An acidic protein surface poses an awkward problem for a binder, because its carboxylates are well hydrated and costly to bury without a partner. This site, on an EthD family reductase from Halobacteria, was mostly helical and rich in glutamate, with a few aromatic, aliphatic and basic side chains among the acids.

The target sequence was: MTKLAITLRRREGTSFEEFREYYREEHAPLAADLPGLERYAVSFPSDPESASYDALAELYFPDGETMAAAFDSDLGREVTTDAETFADMDAAERVVLEEDVVVD

The binder, a nanobody, began as: QVQLQESGGGLVQPGGSLRLSCAASGFTFSRYPMNWVRQAPEKGLEWVSTIARSAFFKYYKDSVKGRFTVSRDNAKNTLYLQMNSLKPEDAAQYYCARPIAKIKYNLENMYRGQGTQVTVSS

Modelled complex:
């Protein structure tokens, strides 16, 4: 199981509330259809004013090849393009992770 | 194949108005943000406006804020730019533009139509 974690900051000129609303209502439903995606969560800080980022996206794929193919798909390209309309993608930090579940 | 076709340009006096249209085909229009960019003679491309795929976010270059309004009709695959209070510095070839996926927003990395000319003179 390969996990992708992305920290995101909102694009300049958007409020946290607008960023969260669009993410929940428009972006996440689009991204939920990524081919091979097995689990997907988006988290928002409890206290946005003190947080270093505005959202954490967590996406789970069977392996790294499936993940790469998802983002190379037409939908993957549409998801990335959509993100740029509300998130600062230059500030986004992405990491591919191997998750050890300690408590299920 | 991505196709974009701008229309609605013309000659207008300072303070006048024009409404530009862009017909899109060859892709799922409602899944992409769209842009207006412009180019005056002997100048580079200049970003004018961006609209999110559902029109939730709209962004404008500072010099056109309050005068220009971007909109879209996803059922008709059409992008619009309402231009009010036009100034001589707004005269340019106007292009409808769609991002090329996986490339950051960059004026050089967008699909564009042939453009439509806006001329502002007394």
């Amino acid at each position: 199981m390969t996990k992708l974690a992305i920290t995101l900051r909102r694009r300049e000129g958007t409020s946290f509330e607008e960023f969260r609303e669009y993410y929940r209502e428009e972006h996440a439903p689009l991204a939920a259809d990524l081919p091979g995606l097995e689990r997907y969560a988006v988290s928002f800080p409890s206290d946005p004013e003190s947080a270093s980022y505005d959202a954490l996206a967590e996406l789970y794929f069977p392996d790294g090849e499936t993940m790469a193919a998802a983002f190379d798909s037409d939908l993957g390209r549409e998801v990335t393009t959509d993100a740029e309309t509300f998130a600062d993608m230059d500030a986004a930090e992405r990491v591919v992770l191997e998750e050890d579940v300690v408590v299920d | 194949q991505v196709q974009l076709q701008e229309s609605g340009g013309g000659l207008v006096q300072p303070g006048g108005s024009l409404r530009l249209s862009c017909a899109a085909s060859g892709f799922t229009f409602s899944r992409y943000p769209m842009n207006w960019v412009r180019q005056a003679p002997e100048k580079g491309l200049e970003w004018v406006s961006t609209i999110a795929r559902s029109a939730f976010f709209k962004y404008y270059k500072d010099s056109v804020k309050g005068r220009f309004t971007v909109s879209r009709d996803n059922a008709k695959n059409t992008l619009y730019l309402q231009m009010n209070s036009l100034k001589p510095e707004d005269a340019a070839q106007y292009y409808c533009a769609r991002p090329i996926a996986k490339i950051k927003y960059n004026l050089e990395n967008m699909y564009r139509g042939q453009g439509t000319q806006v001329t502002v003179s007394s």

Every structure and effect described here came from a computer's prediction of the interface, not from measurement. Numbering ran sequentially along each chain, without an antibody scheme. Each mutant was made from, and compared with, the best binder so far, called the template.

The first mutant changed phenylalanine 57 to histidine, alanine 101 to isoleucine and tyrosine 105 to aspartate. The phenylalanine had rested against target Thr14, Glu18, Tyr22 and Phe86, the alanine against Arg77, and the tyrosine lightly against Glu84. Under these edits, predicted affinity moved downward. No reliable pose emerged to show which was responsible.

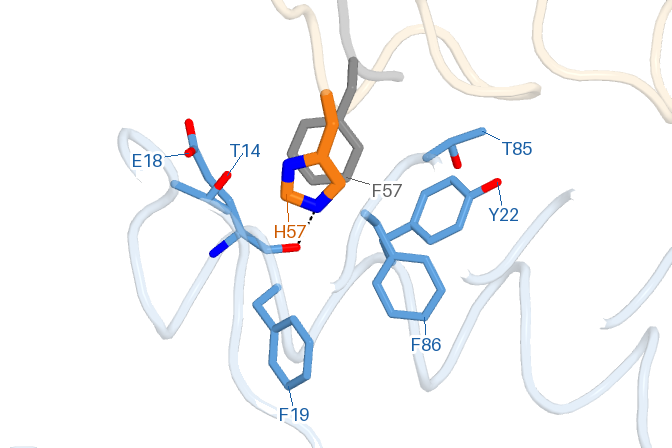
Phenylalanine 57 (old, gray) to histidine (new, orange), with target residues including Glu18, Tyr22 and Phe86 in blue. Here and below, any dashes link polar atoms that lie close in one sampled model; some don't hold up in repeat predictions, and the text doesn't count them.

Alanine 52 to serine altered a CDR2 residue that grazed target Tyr22 and Thr85. After this edit, modelled affinity was higher. Serine made the same light contacts, but binder Ser54 gained a hydrogen bond to target Glu26, suggesting an indirect benefit through the loop. This mutant became the template.

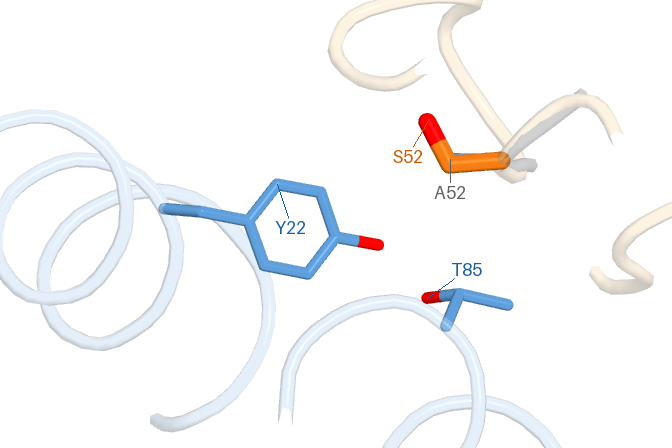
Alanine 52 to serine, beside target Tyr22 and Thr85.

Next came tyrosine 32 to histidine, proline 33 to tyrosine and alanine 101 to aspartate. The tyrosine had touched target Glu78, the proline Thr81 and Thr85, and the alanine Arg77. For this mutant, predicted association was strongly disfavored relative to the template. Its placement was uncertain, though a large ring replacing a compact proline may have crowded the helix.

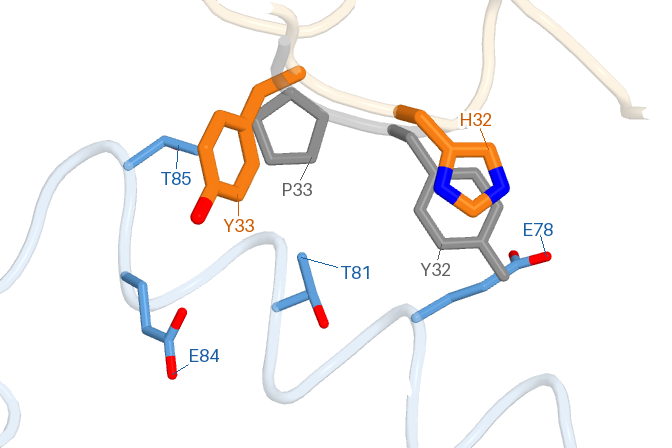
Proline 33 to tyrosine and tyrosine 32 to histidine, near target Glu78, Thr81 and Thr85.

Alanine 101 to leucine enlarged the CDR3 side chain lying against target Arg77. Under this edit, computed affinity hardly moved. Leucine also reached target Glu78, but binder Arg31 stopped packing there, so gains and losses may have cancelled. The template kept alanine.

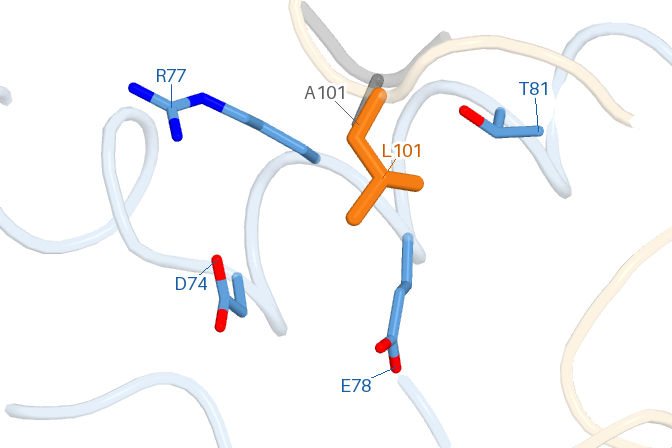
Alanine 101 to leucine, beside target Arg77 and Glu78.

Phenylalanine 56 to lysine replaced a ring that lay against target Glu18, Glu21 and Tyr22. After the edit, predicted affinity was higher. Lysine formed a salt bridge with target Glu25, and a flexible cation probably suited this cluster of acids better than a nonpolar ring. The edit was carried forward.

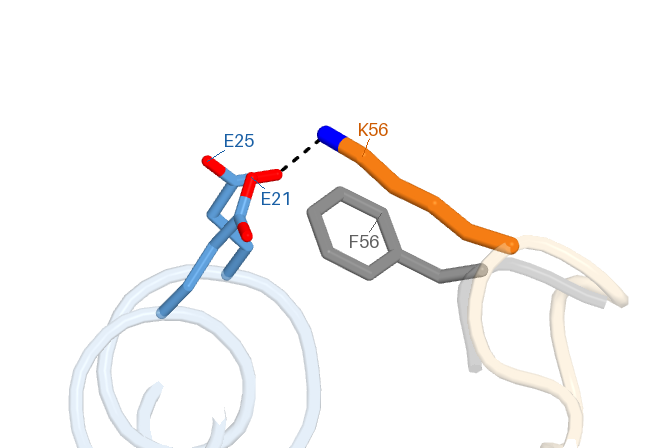
Phenylalanine 56 to lysine near target Glu21 and Glu25, with the old binder laid onto the new pose.

Threonine 50 to proline changed a residue that only brushed target Arg11 and Thr85. For the binder carrying it, modelled association was strongly favored over the template. Proline made no consistent contact, so its own packing did not explain the gain. Contacts shifted elsewhere, including a new hydrogen bond from binder Ser52 to target Glu26. This became the template.

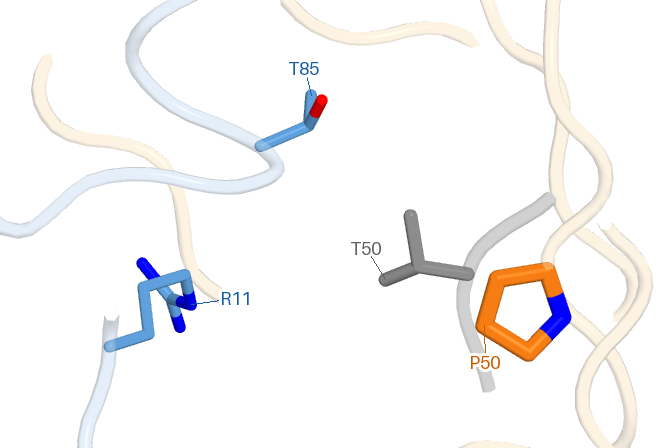
Threonine 50 to proline, with target Arg11 and Thr85.

The following mutant returned proline 50 to threonine and changed alanine 101 to leucine and lysine 102 to glycine. The proline had lacked a steady partner, the alanine had skimmed target Arg77 and Thr81, and the lysine had pressed against Arg77. Under these edits, predicted affinity moved upward. Leucine covered target Arg77, Glu78 and Thr81, while glycine removed a positive charge beside the arginine. Since leucine alone had been neutral earlier, relief of repulsion was a plausible but unisolated cause. All three edits were kept.

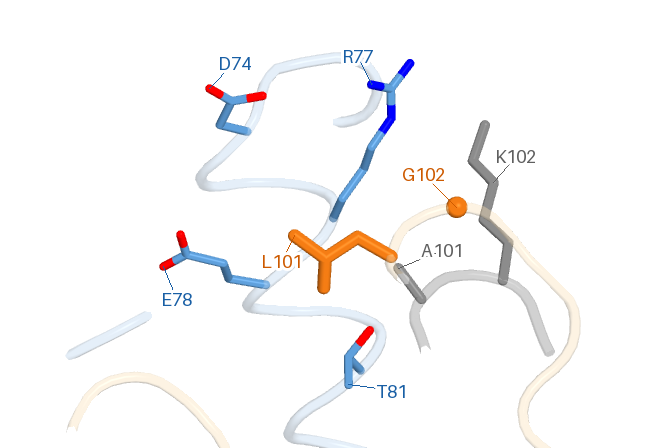
Alanine 101 to leucine and lysine 102 to glycine, near target Arg77, Glu78 and Thr81.

Serine 54 to tyrosine replaced a residue whose backbone and side chain hydrogen-bonded to target Glu26. After this edit, expected affinity was much lower. The complex could not be placed with confidence; the ring was probably too large for the space the serine had occupied.

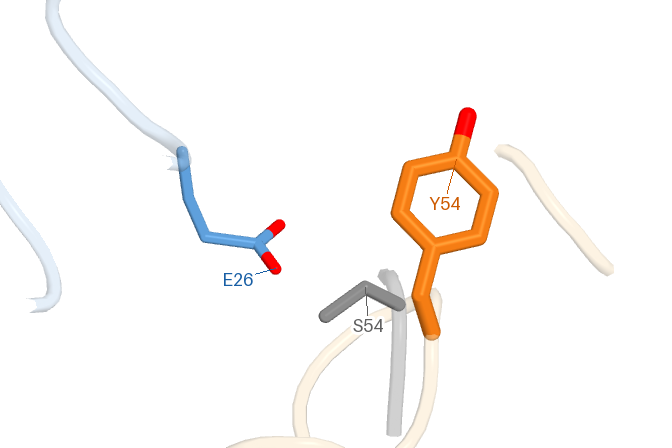
Serine 54 to tyrosine, beside target Glu26.

Arginine 31 to aspartate was paired with serine 54 to threonine, affecting a salt bridge to target Glu78 and the hydrogen bonds to Glu26. For this pair, computed association was strongly disfavored. No dependable pose resulted, but an acid facing an acid, or threonine's extra methyl group, could have contributed.

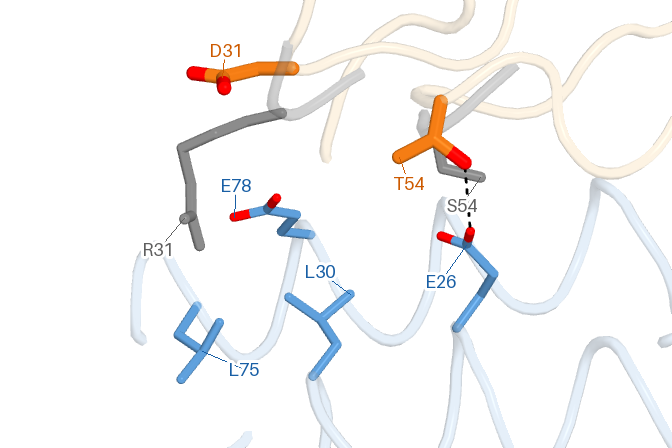
Arginine 31 to aspartate and serine 54 to threonine, with target Glu26 and Glu78.

Lysine 56 to valine removed a charge that by now paired with target Glu21 and Glu25. Under this edit, predicted affinity moved sharply downward. Valine settled against target Tyr22, and binder Ser52 lost its hold on Tyr22 and Glu26. Together with the phenylalanine comparison, this suggested that charge mattered more here than nonpolar contact.

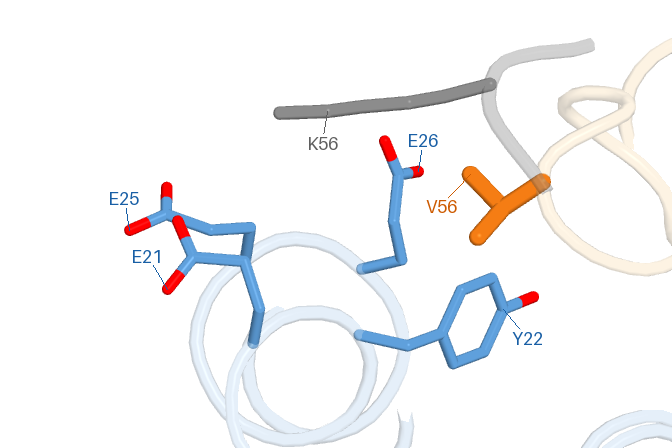
Lysine 56 to valine, among target Glu21, Tyr22 and Glu25.

Another mutant combined arginine 53 to asparagine, serine 54 to glycine and proline 99 to valine. The arginine had formed salt bridges with target Glu26 and Asp82 and leaned on Leu30; the serine had bonded to Glu26, and the proline had touched Thr81. After these edits, modelled affinity was far lower. The pose was unresolved, and dismantling the polar network around target Glu26 was one likely cost.

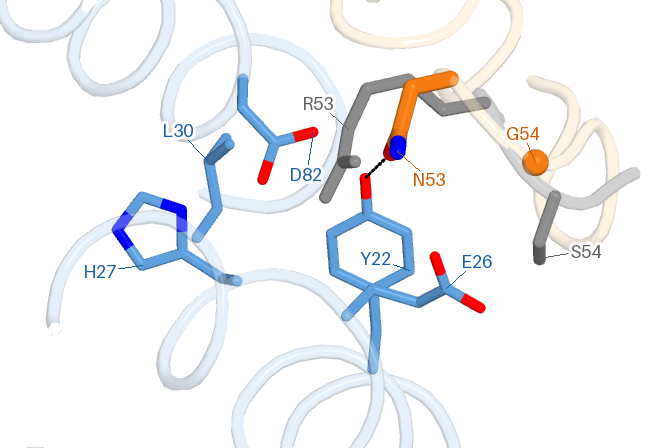
Arginine 53 to asparagine and serine 54 to glycine, near target Glu26, Leu30 and Asp82.

Phenylalanine 57 to tyrosine added a hydroxyl to a ring nestled among target Glu18, Glu21, Tyr22 and Glu26. For this mutant, predicted association was strongly disfavored. Without a trustworthy pose the reason stayed uncertain, but the hydroxyl may have lacked room or a hydrogen-bonding partner.

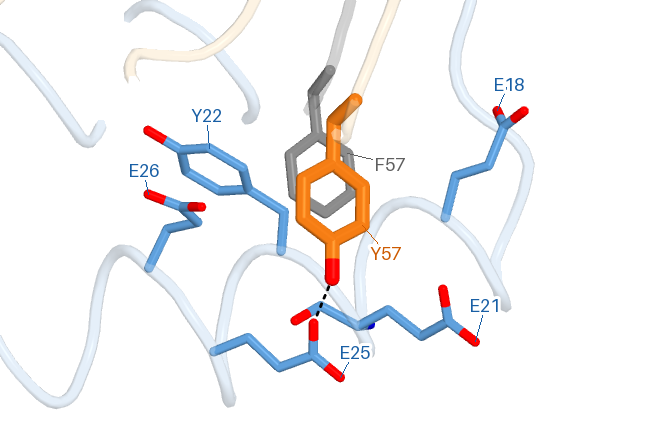
Phenylalanine 57 to tyrosine, among target Glu18, Glu21, Tyr22 and Glu26.

Threonine 50 to glutamine, serine 52 to phenylalanine and leucine 101 to histidine came together. The threonine had brushed target Arg11 and Thr85, the serine had engaged Tyr22 and Glu26, and the leucine had covered Arg77, Glu78 and Thr81. Under these edits, computed affinity fell steeply. Glutamine hydrogen-bonded to target Arg11 and Thr85, phenylalanine met Tyr22, Thr85 and Phe86, and histidine kept leucine's partners. These additions apparently could not repay losses that included hydrogen bonds from binder positions 52 and 54 to target Glu26.

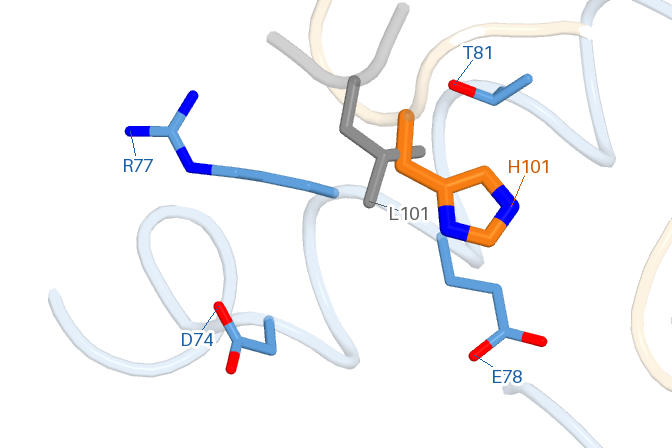
Leucine 101 to histidine, beside target Arg77, Glu78 and Thr81.

Arginine 31 to asparagine, made alone, replaced the salt-bridge partner of target Glu78. After this edit, predicted affinity was much lower. The shorter, neutral amide scarcely reached the glutamate, implying that the ion pair mattered.

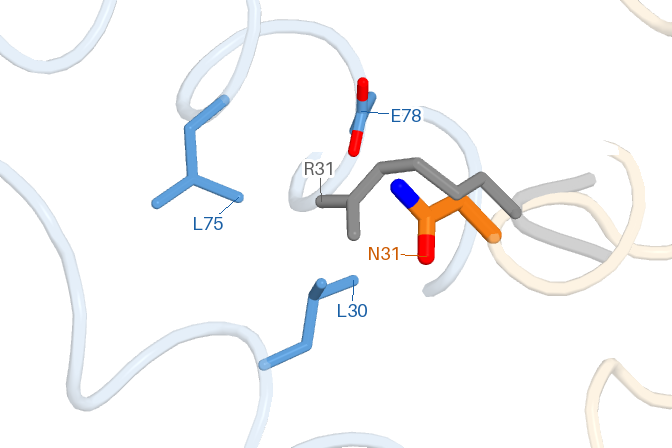
Arginine 31 to asparagine, near target Leu75 and Glu78.

Arginine 31 to isoleucine was then combined with tyrosine 32 to arginine, changing that same partner and a neighbor that grazed target Glu78. For this binder, modelled association was strongly disfavored. Isoleucine lay against the glutamate and the new arginine took over the salt bridge, but binder Arg53 lost target Leu30 and Asp82. Moving the charge seemed to disturb the surrounding geometry.

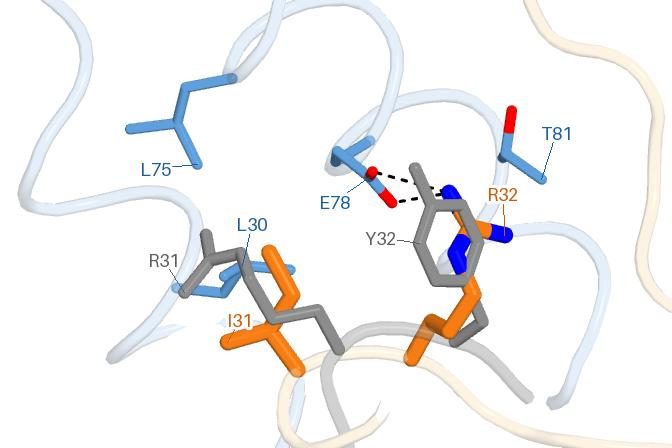
Arginine 31 to isoleucine and tyrosine 32 to arginine, around target Glu78.

Tyrosine 59 to serine removed a ring spanning target Arg11, Thr14 and Thr85. Under this edit, expected affinity moved far downward. Serine found no lasting contact and binder Trp47 lost its packing against target Arg11, so a hydroxyl without the ring's bulk appeared insufficient.

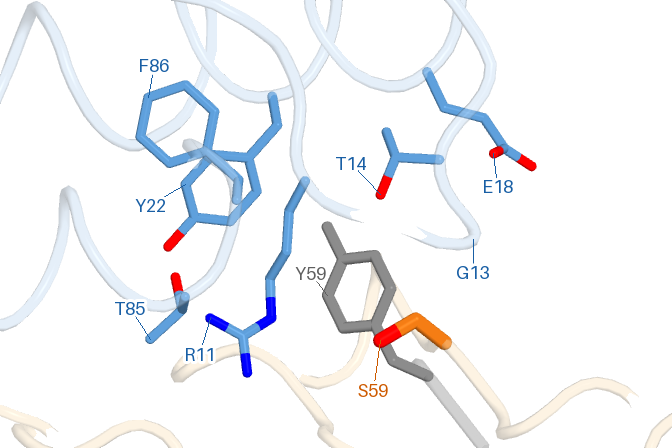
Tyrosine 59 to serine, near target Arg11, Thr14 and Thr85.

Phenylalanine 57 to isoleucine accompanied glycine 102 to valine. The ring had sat against target Tyr22 and nearby glutamates, while the glycine just reached Arg77. After these edits, predicted affinity was much lower. No clear pose emerged; either branched side chain might have fitted poorly where a flat ring or flexible glycine had been.

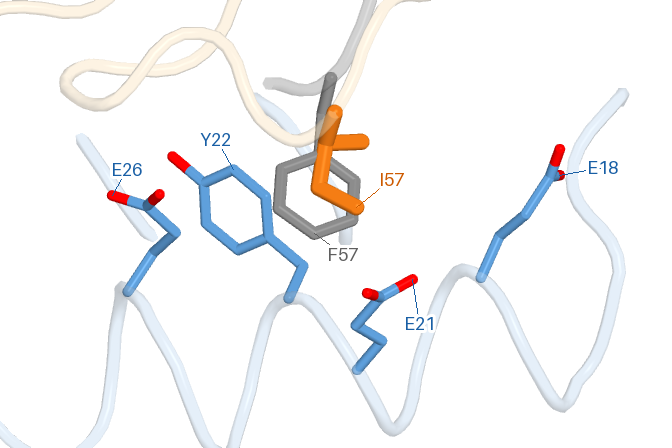
Phenylalanine 57 to isoleucine, among target Glu18, Glu21, Tyr22 and Glu26.

Alanine 55 to glycine was paired with tyrosine 105 to asparagine. The alanine had skimmed target Glu26, and the tyrosine had rested on Thr81 and Glu84. For this mutant, computed association was favored over the template. Asparagine stayed against target Glu84 and hydrogen-bonded to it through its own backbone, while binder Arg53 exchanged its salt bridge with target Glu26 for a backbone hydrogen bond. The loops may have seated better, though neither edit could be credited alone. Both were kept.

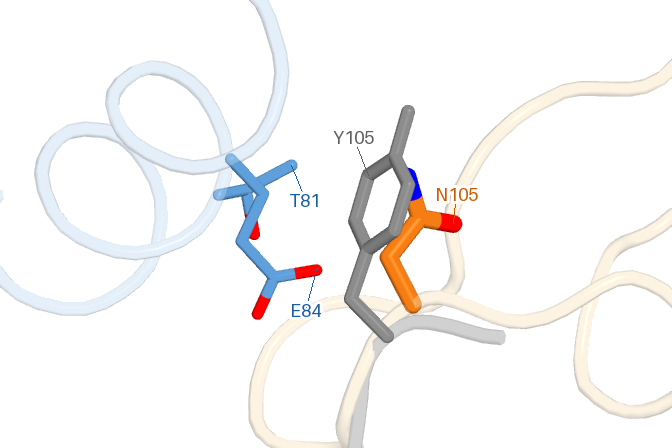
Tyrosine 105 to asparagine, beside target Thr81 and Glu84.

Proline 33 to threonine, tyrosine 59 to isoleucine and leucine 101 to glutamate were made together. The proline had touched target Thr85, the tyrosine Arg11 and Thr14, and the leucine Arg77, Glu78 and Thr81. Under these edits, predicted affinity dropped sharply. The pose was indeterminate, but lost packing and a new acid near target Glu78 were plausible causes.

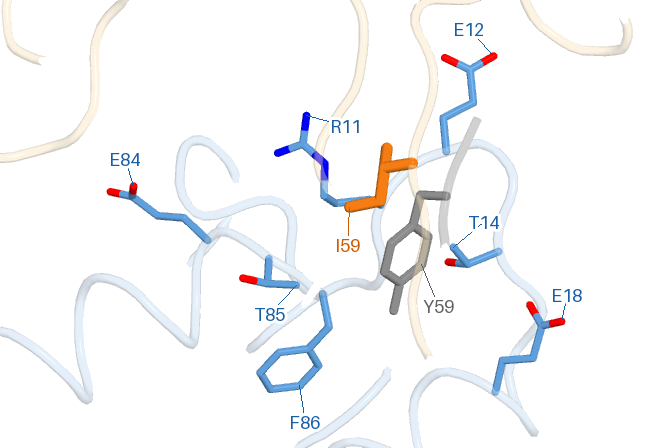
Tyrosine 59 to isoleucine, near target Arg11, Thr14 and Thr85.

The best design overall differed from the start by Ser52, Gly55, Lys56, Leu101, Gly102 and Asn105. Its interface was modelled with confidence, and it was predicted to bind far better than the starting nanobody.

Its sequence was: QVQLQESGGGLVQPGGSLRLSCAASGFTFSRYPMNWVRQAPEKGLEWVSTISRSGKFKYYKDSVKGRFTVSRDNAKNTLYLQMNSLKPEDAAQYYCARPILGIKNNLENMYRGQGTQVTVSS

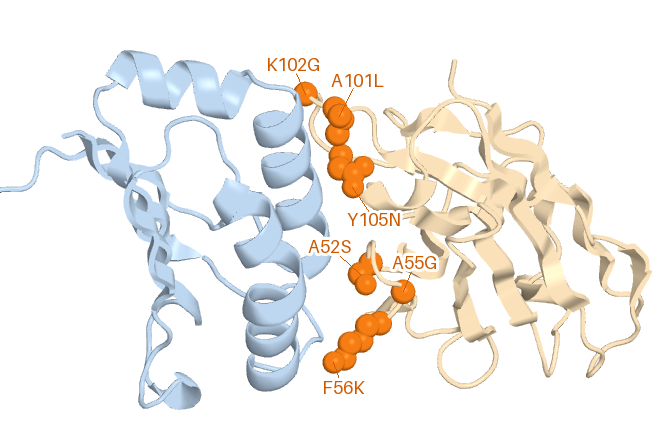
The final complex, with the target pale blue, the binder pale orange and side chains that differ from the start as orange spheres.

The predictions favored a binder that met this target's acids with precisely placed cations: Arg31 at target Glu78, Arg53 at Asp82, and Lys56 at Glu21 and Glu25. Binder Lys104 also paired with target Asp90 but was never varied. CDR2 carried much of the interface, with small serines at 52 and 54 hydrogen-bonding to target Glu26, an unsubstituted phenyl ring at 57 against target Tyr22, and tyrosine at 59 over target Arg11 and Thr14. Binder Pro33, Pro99 and Leu101 supplied nonpolar contact, while Gly55, Gly102 and Asn105 were supported only as parts of combinations.

The predictions argued against bulk beside target Glu26, nonpolar residues at binder position 56, removing or shifting the charge at 31, and altering the rings at 57 and 59. More tentatively, they disfavored placing like charges next to target Arg77 or Glu78.